Side-chain swaps in a nanobody against a ribonuclease P protein

The target is the protein component of ribonuclease P from an unclassified member of the Parcubacteria group. All structures and outcomes here are model predictions, untested by experiment.

Target sequence: MPVKLGRISRQKDFDRIWRQGKTWRNKFFVLRLLMNDLPHVRLAVVVSNKISRKAVVRNRLRRQTKEILRQALSDSAKGCDLVFIGQPSLVGGDFLEIKEAVVDLLKKSDV

Starting nanobody: DVQLQASGGGSVQAGGSLRLSCVASQNLPSDWLLGWYRQVPGSQRERVALIGDKNTLYAGSVEGRFTISRDNAKNSIYLQMNNLKPEDSAVYYCRALGYGDYWGQGTQVTVSS

A model of the two together, with the target as the first chain:
Amino acid sequence: MPVKLGRISRQKDFDRIWRQGKTWRNKFFVLRLLMNDLPHVRLAVVVSNKISRKAVVRNRLRRQTKEILRQALSDSAKGCDLVFIGQPSLVGGDFLEIKEAVVDLLKKSDV
Amino acid sequence: DVQLQASGGGSVQAGGSLRLSCVASQNLPSDWLLGWYRQVPGSQRERVALIGDKNTLYAGSVEGRFTISRDNAKNSIYLQMNNLKPEDSAVYYCRALGYGDYWGQGTQVTVSS
């Protein structure tokens, strides 16, 4: 069953995640994670202009990453805020490579 | 939990072929990521081939020589390895990755020159 994903959009929530969150990384992403008191996972996927100057590319990578996360997270995942930050290699990544990288980070972080 | 049983490894001379098999203890959802990885002692496991629902990906060093496939009716993943080289010698592990992350026990491939 697909997991309900909230969105991280408030600056104060980002500030808390930056100050208190834990970090994992691989070739394609940096993951910042902070537990929240909500009944669900909240997500942000950041693909900056440094990754690609083309908005269409950035939006595609964000969408692909969000869909992978929606499929990979279990209904039993504890409420946490996840920020996935794309790294330069992400632009050249094959969809299966990106999927592998996302799921490996979730495993590393015990989500 | 899903259990994966890898087989089909062995010794072969360079230029030869082997077919690896991996049988799952239950059906694997079509949207899970399945794959083969290999490991030489003292190194990290490296990706060899991945298969999703309708797409595949190969490491550059094996592209054109190896073919990954799946048979959902048999809960099985295969790796056909042709034109084998000594640098392909490793323990090969199958993996199923979805809501969980499952690995086979490995099967040794040894390619002699």

Numbering is sequential along each chain, not by antibody convention. The nanobody sits mainly against one target helix. Its Leu33, Leu50 and Asn55 gather around target Leu96, while its Leu97 meets target Val103. Binder Tyr37, Arg47 and Arg95 all engage target Glu100, with the arginines also reaching target Glu97 and Asp104, respectively. Binder Tyr99 rests on target Gln71, in a neighbouring helix.

Each candidate is built on and compared with the reference, the best design so far. Swaps are always in the binder.

What happens on changing glycine 52 to glutamate in CDR2 and glycine 98 to methionine in CDR3? Prediction: this candidate is expected to be a stronger binder and becomes the reference. Both glycines only grazed the target. Glu52 now lies against target Leu96 and forms a salt bridge with target Lys99. Met98 nestles against target Gln71, Ala72 and Lys99. The backbones of binder residues 98 and 99 hydrogen-bond to target Lys107, which loses its salt bridge to binder Asp101. Filling space and pairing charges may both help.

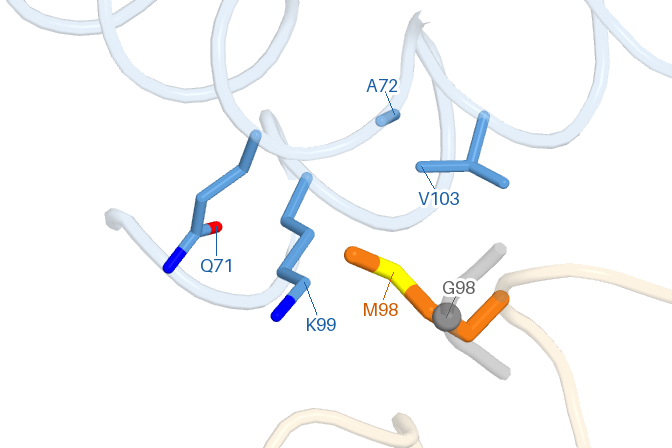
Glycine 98 to methionine near target Gln71, Ala72, Lys99 and Val103, with the old side chain gray, the new one orange and target residues blue. These views use one predicted model apiece and draw its polar contacts as dashes; the discussion ignores those that don't recur across predictions.

What about asparagine 55 to valine in CDR2 with aspartate 101 to glutamate in CDR3? Prediction: a much weaker binder is expected, with no reliable placement on the target. Asn55 rested against target Leu96, where branched valine may fit poorly. Glutamate could also push the negative charge of binder Asp101 closer to target Asp104.

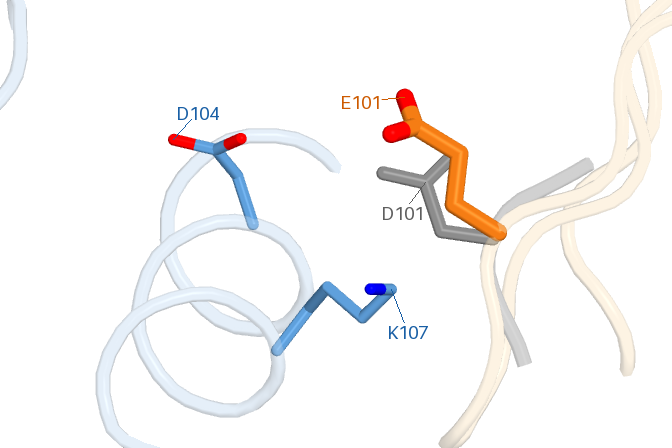
Aspartate 101 to glutamate near target Asp104 and Lys107.

How does CDR3 take arginine 95 to phenylalanine and glycine 100 to asparagine? Prediction: the candidate is expected to bind far more weakly, and its position is uncertain. Arg95 formed salt bridges with target Glu100 and Asp104, which an uncharged ring cannot replace. Gly100 only brushed target Lys107, but its flexibility may matter.

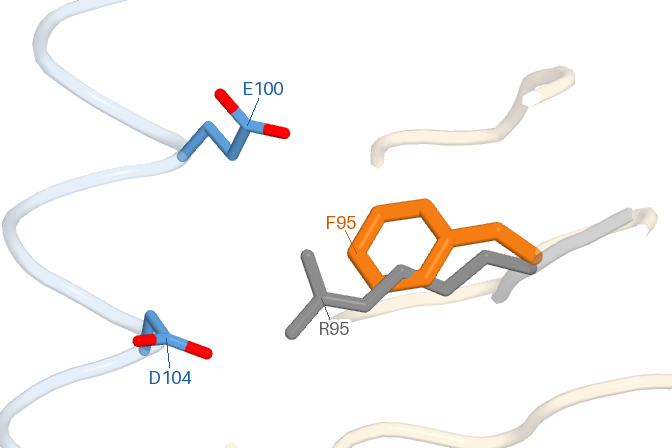
Arginine 95 to phenylalanine, overlaid on the reference pose, near target Glu100 and Asp104.

What follows from glutamate 52 to tyrosine in CDR2 and tyrosine 99 to valine in CDR3? Prediction: expect a much weaker binder, without a dependable pose. Tyrosine lacks the charge that paired Glu52 with target Lys99. Valine keeps the backbone group through which Tyr99 held target Lys107, though its branching might disturb the loop.

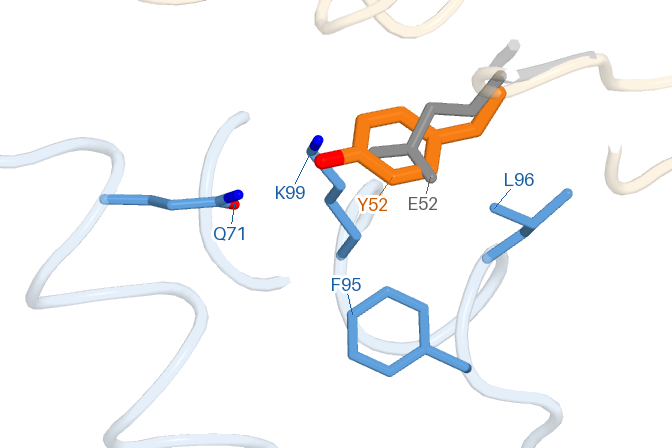
Glutamate 52 to tyrosine, overlaid on the reference pose, near target Leu96 and Lys99.

How do leucine 50 to phenylalanine in CDR2 and leucine 97 to tryptophan in CDR3 fare? Prediction: the model cannot place this candidate with confidence, and it is expected to be a far weaker binder. Leu50 lay against target Leu96, and Leu97 against target Glu100 and Val103. The rings are still hydrophobic, but perhaps too bulky.

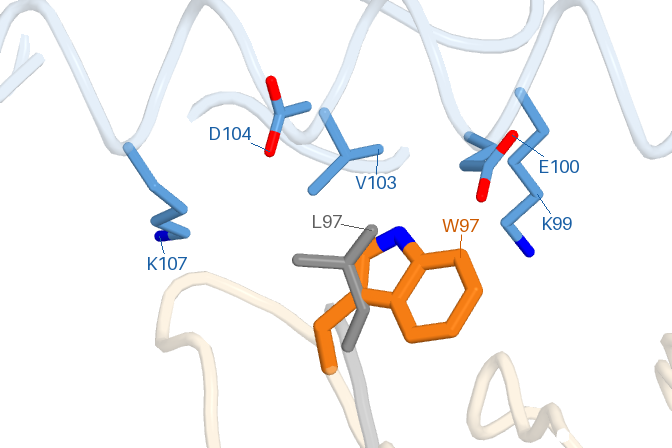
Leucine 97 to tryptophan, overlaid on the reference pose, near target Glu100 and Val103.

What if CDR3 receives arginine 95 to tyrosine and leucine 97 to proline? Prediction: much weaker binding is expected, with no trustworthy pose. Tyrosine can hydrogen-bond but offers no positive charge to target Glu100 and Asp104. Proline shortens the side chain facing target Val103 and constrains the backbone, so either swap could be responsible.

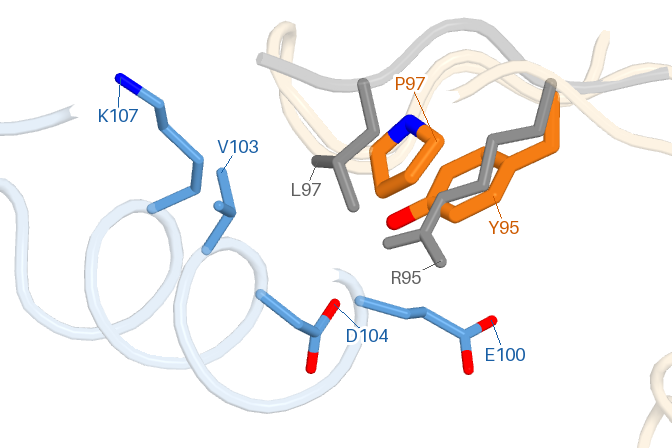
Leucine 97 to proline and arginine 95 to tyrosine, overlaid on the reference pose, near target Glu100, Val103 and Asp104.

And arginine 95 to leucine with tyrosine 99 to lysine, both in CDR3? Prediction: this pair is expected to give a far weaker binder, whose placement is unresolved. Leucine cannot make the arginine's salt bridges to target Glu100 and Asp104, a plausible cause. Tyr99 held target Lys107 through its backbone, which lysine could also do.

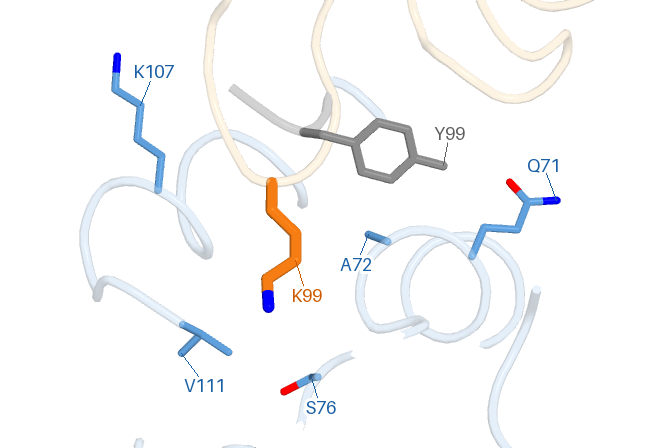
Tyrosine 99 to lysine near target Gln71, Ala72 and Lys107.

What comes of leucine 33 to tyrosine in CDR1, plus arginine 95 to glutamate and tyrosine 99 to tryptophan in CDR3? Prediction: no convincing pose emerges, and a much weaker binder is expected. Glu95 would face the acidic target Glu100 and Asp104, probably turning attraction into repulsion. Tyrosine may crowd the space Leu33 filled against target Leu96, Lys99 and Glu100. The tryptophan's share is unclear.

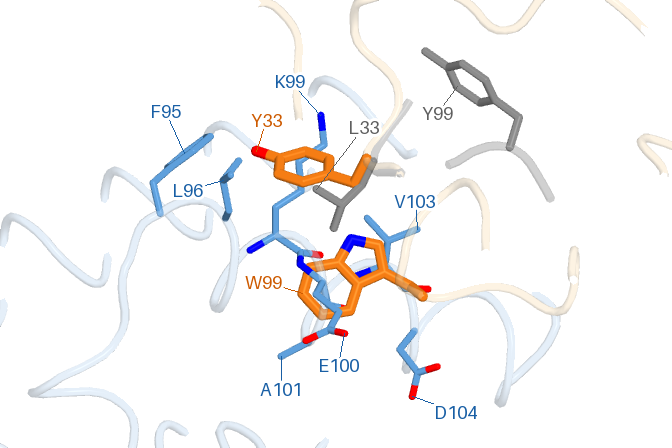
Tyrosine 99 to tryptophan and leucine 33 to tyrosine, overlaid on the reference pose, with target Leu96, Lys99 and Glu100.

What about glutamate 52 to glycine in CDR2, with methionine 98 to glycine and aspartate 101 to alanine in CDR3? Prediction: the result is expected to be a much weaker binder. Ala101 removes a like charge near target Asp104 and touches target Lys107, but the glycines give up the salt bridge to target Lys99 and the packing around target Ala72. The pose shifts, separating binder Arg95 from target Glu100 and breaking the backbone hydrogen bonds to target Lys107. These losses apparently outweigh any relief.

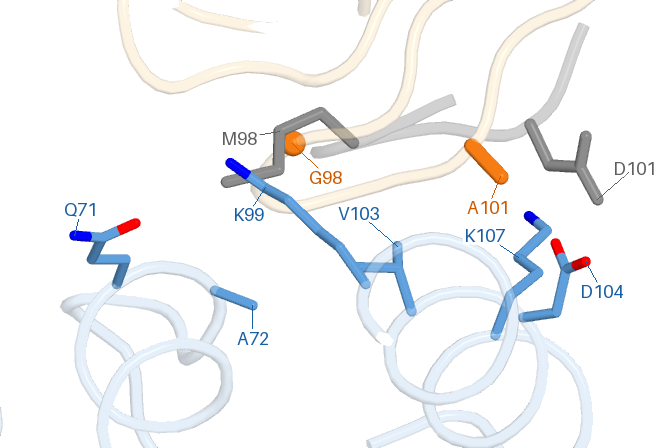
Methionine 98 to glycine and aspartate 101 to alanine near target Ala72, Lys99, Asp104 and Lys107.

How do threonine 56 to lysine in CDR2 and tyrosine 99 to histidine in CDR3 compare? Prediction: a stronger binder is expected, and the reference takes on both swaps. His99 keeps the backbone hydrogen bond to target Lys107, settles against target Ala72 and hydrogen-bonds to that alanine's backbone. Residue 56 just skims target Leu96 before and after, so the histidine is the likelier contributor.

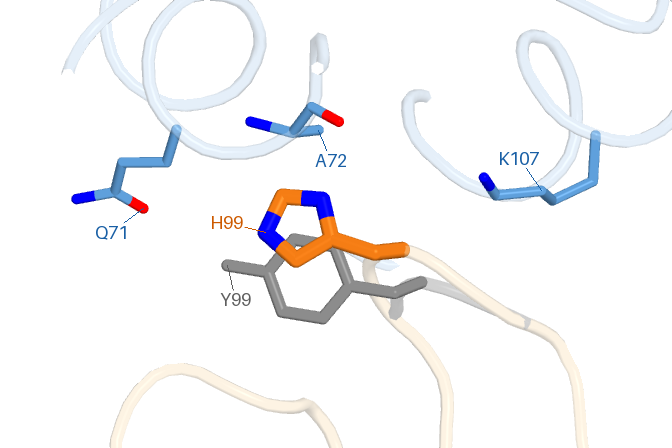
Tyrosine 99 to histidine near target Gln71, Ala72 and Lys107.

What happens with leucine 50 to glycine in CDR2 and leucine 97 to proline in CDR3? Prediction: this one is expected to bind much more weakly and has no reliable pose. Glycine removes the side chain covering target Leu96 and Glu100, while proline may bend the loop away from target Val103. Given the earlier aromatic swaps, leucine's size and shape may suit these positions.

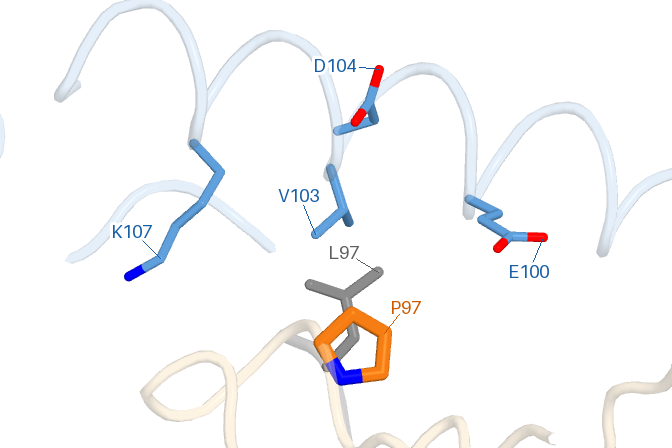
Leucine 97 to proline near target Glu100 and Val103.

What of aspartate 31 to methionine in CDR1, isoleucine 51 to glycine in CDR2 and methionine 98 to glutamine in CDR3? Prediction: together they are expected to make a far weaker binder. Met31 keeps a backbone hydrogen bond to target Lys99 and adds contact with target Gln71. Polar Gln98, however, only grazes target Ala72, losing the methionine's packing and its backbone bond to target Lys107. Ile51 had no consistent target contact, but may have supported its loop.

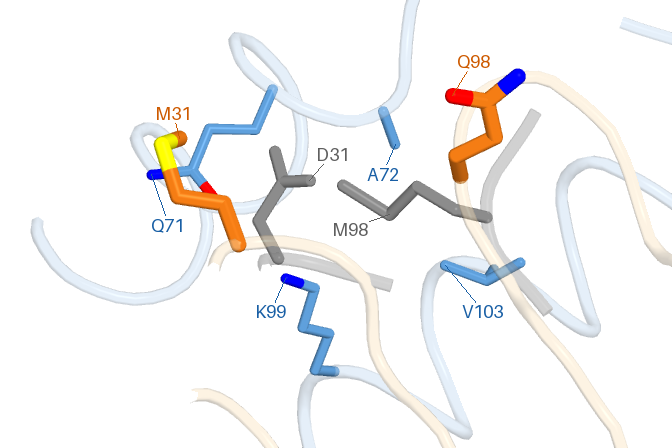
Methionine 98 to glutamine and aspartate 31 to methionine near target Gln71, Ala72 and Lys99.

How about leucine 33 to tyrosine in CDR1, with leucine 97 to tyrosine and glycine 100 to tyrosine in CDR3? Prediction: expect a much weaker binder that the model cannot confidently position. Leu33 fitted against target Leu96 and Glu100, Leu97 met target Val103, and Gly100 brushed target Lys107. Rings here may hold the nanobody away from the helix.

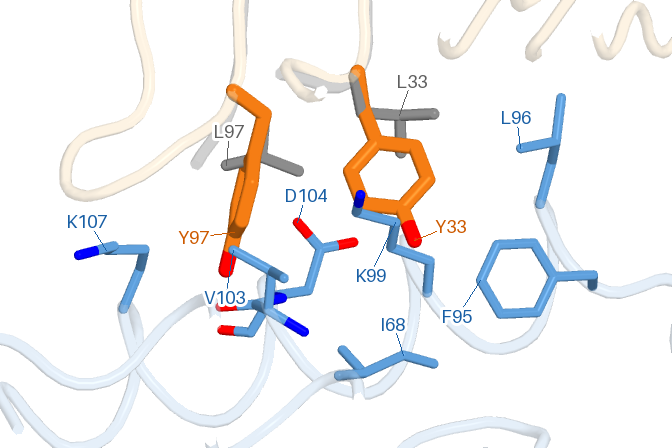
Leucine 33 to tyrosine and leucine 97 to tyrosine, overlaid on the reference pose, near target Leu96 and Val103.

What results from aspartate 31 to tyrosine in CDR1, lysine 56 to arginine in CDR2 and histidine 99 to lysine in CDR3? Prediction: this candidate is expected to be a stronger binder, and it replaces the reference. Tyr31 adds packing against target Gln71, and binder Met98 now reaches target Val103. Binder Lys99 trades the histidine's hydrogen bond to target Ala72 for a salt bridge with target Asp75. Arg56 remains peripheral. No swap is isolated, but the earlier setback with lysine at 99 now looks more attributable to losing binder Arg95.

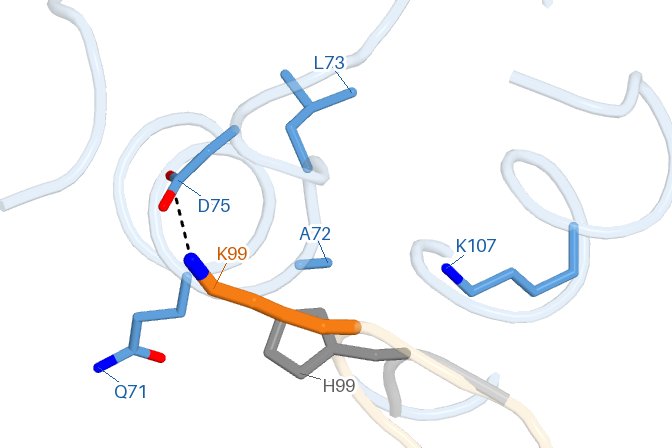
Histidine 99 to lysine near target Ala72, Asp75 and Lys107.

What do isoleucine 51 to glutamate in CDR2 and glycine 100 to proline in CDR3 do? Prediction: a far weaker binder is expected. Residue 51 still only skims target Leu96, and residue 100 loses its light touch on target Lys107. Elsewhere, binder Arg95 loses its salt bridge to target Glu100, and binder Leu97 slides from target Val103 to Glu100. The swaps probably act indirectly, through loop shape.

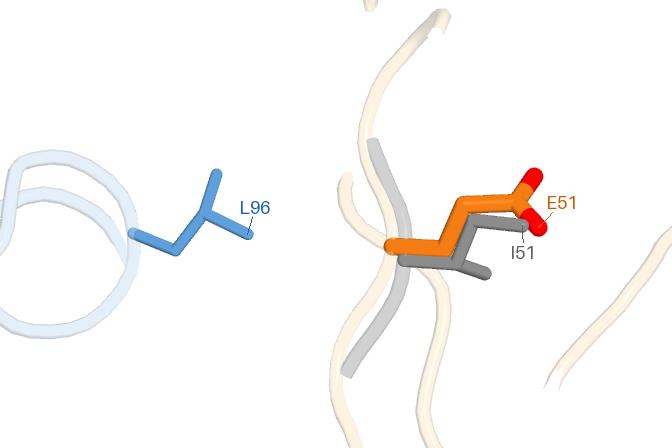
Isoleucine 51 to glutamate near target Leu96.

What if tyrosine 31 to glutamate and leucine 33 to histidine in CDR1 join methionine 98 to isoleucine in CDR3? Prediction: the candidate is expected to be a much weaker binder, with its pose in doubt. Glutamate removes the ring beside target Gln71, and histidine puts a polar group by target Leu96. Branched isoleucine may lack methionine's reach among target Gln71, Ala72, Lys99 and Val103.

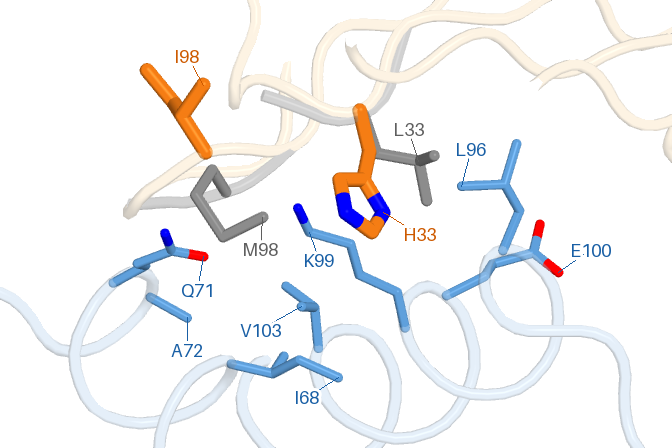
Methionine 98 to isoleucine and leucine 33 to histidine, overlaid on the reference pose, near target Ala72, Leu96 and Val103.

How do leucine 57 to methionine in CDR2 and aspartate 101 to asparagine in CDR3 fare? Prediction: binding is expected to be about the same, so the reference stays. Met57 covers target Asp94, Leu96 and Glu97 as leucine did. Asn101 removes the like charge near target Asp104 without a net gain, suggesting that this repulsion costs little.

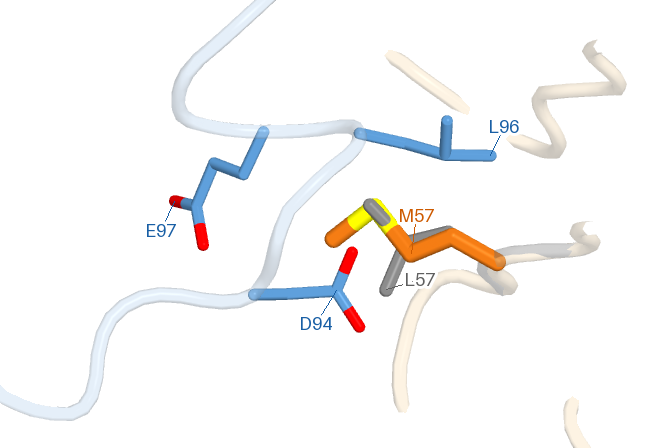
Leucine 57 to methionine near target Asp94, Leu96 and Glu97.

What about tyrosine 31 to histidine in CDR1 and arginine 56 to tyrosine in CDR2? Prediction: this is expected to be a weaker binder, and neither swap is kept. His31 retains the packing on target Gln71 and the backbone bond to target Lys99, while Tyr56, like arginine, only brushes target Leu96. The contacts do not explain the decline.

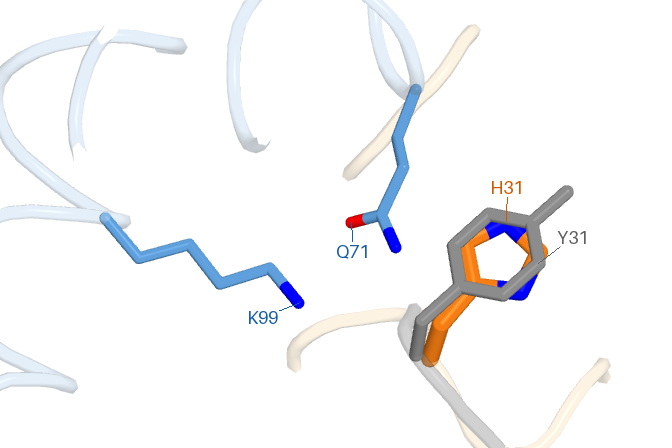
Tyrosine 31 to histidine near target Gln71 and Lys99.

The best design carries Tyr31, Glu52, Arg56, Met98 and Lys99. Its interface is modelled with confidence, and it is expected to be a much stronger binder than the starting nanobody.

Final sequence: DVQLQASGGGSVQAGGSLRLSCVASQNLPSYWLLGWYRQVPGSQRERVALIEDKNRLYAGSVEGRFTISRDNAKNSIYLQMNNLKPEDSAVYYCRALMKGDYWGQGTQVTVSS

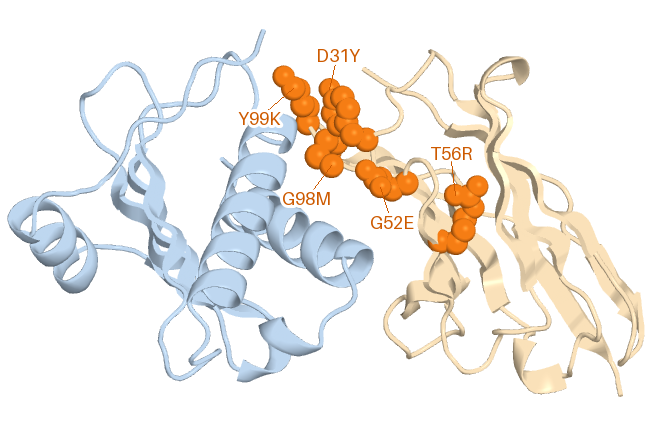
The final complex, with the target pale blue, the binder pale orange and side chains that differ from the start as orange spheres.

For this target, the predictions favor an aliphatic core with matched charges around it. Binder leucines at 33, 50 and 97 cover target Leu96 and Val103, while Arg95, alongside framework Arg47 and Tyr37, serves the acidic strip of target Glu97, Glu100 and Asp104. They also favor flexible, hydrophobic methionine at binder position 98, between the target helices. Glutamate at 52 suits target Lys99, lysine at 99 suits target Asp75, and tyrosine at 31 suits target Gln71. Methionine at 57 and asparagine at 101 appear tolerated together.

The predictions argue against replacing binder Arg95, putting rings or proline in place of the core leucines, and disturbing binder Ile51 or Gly100, which may shape their loops. Because swaps always came in groups, each preference for a single position remains an inference.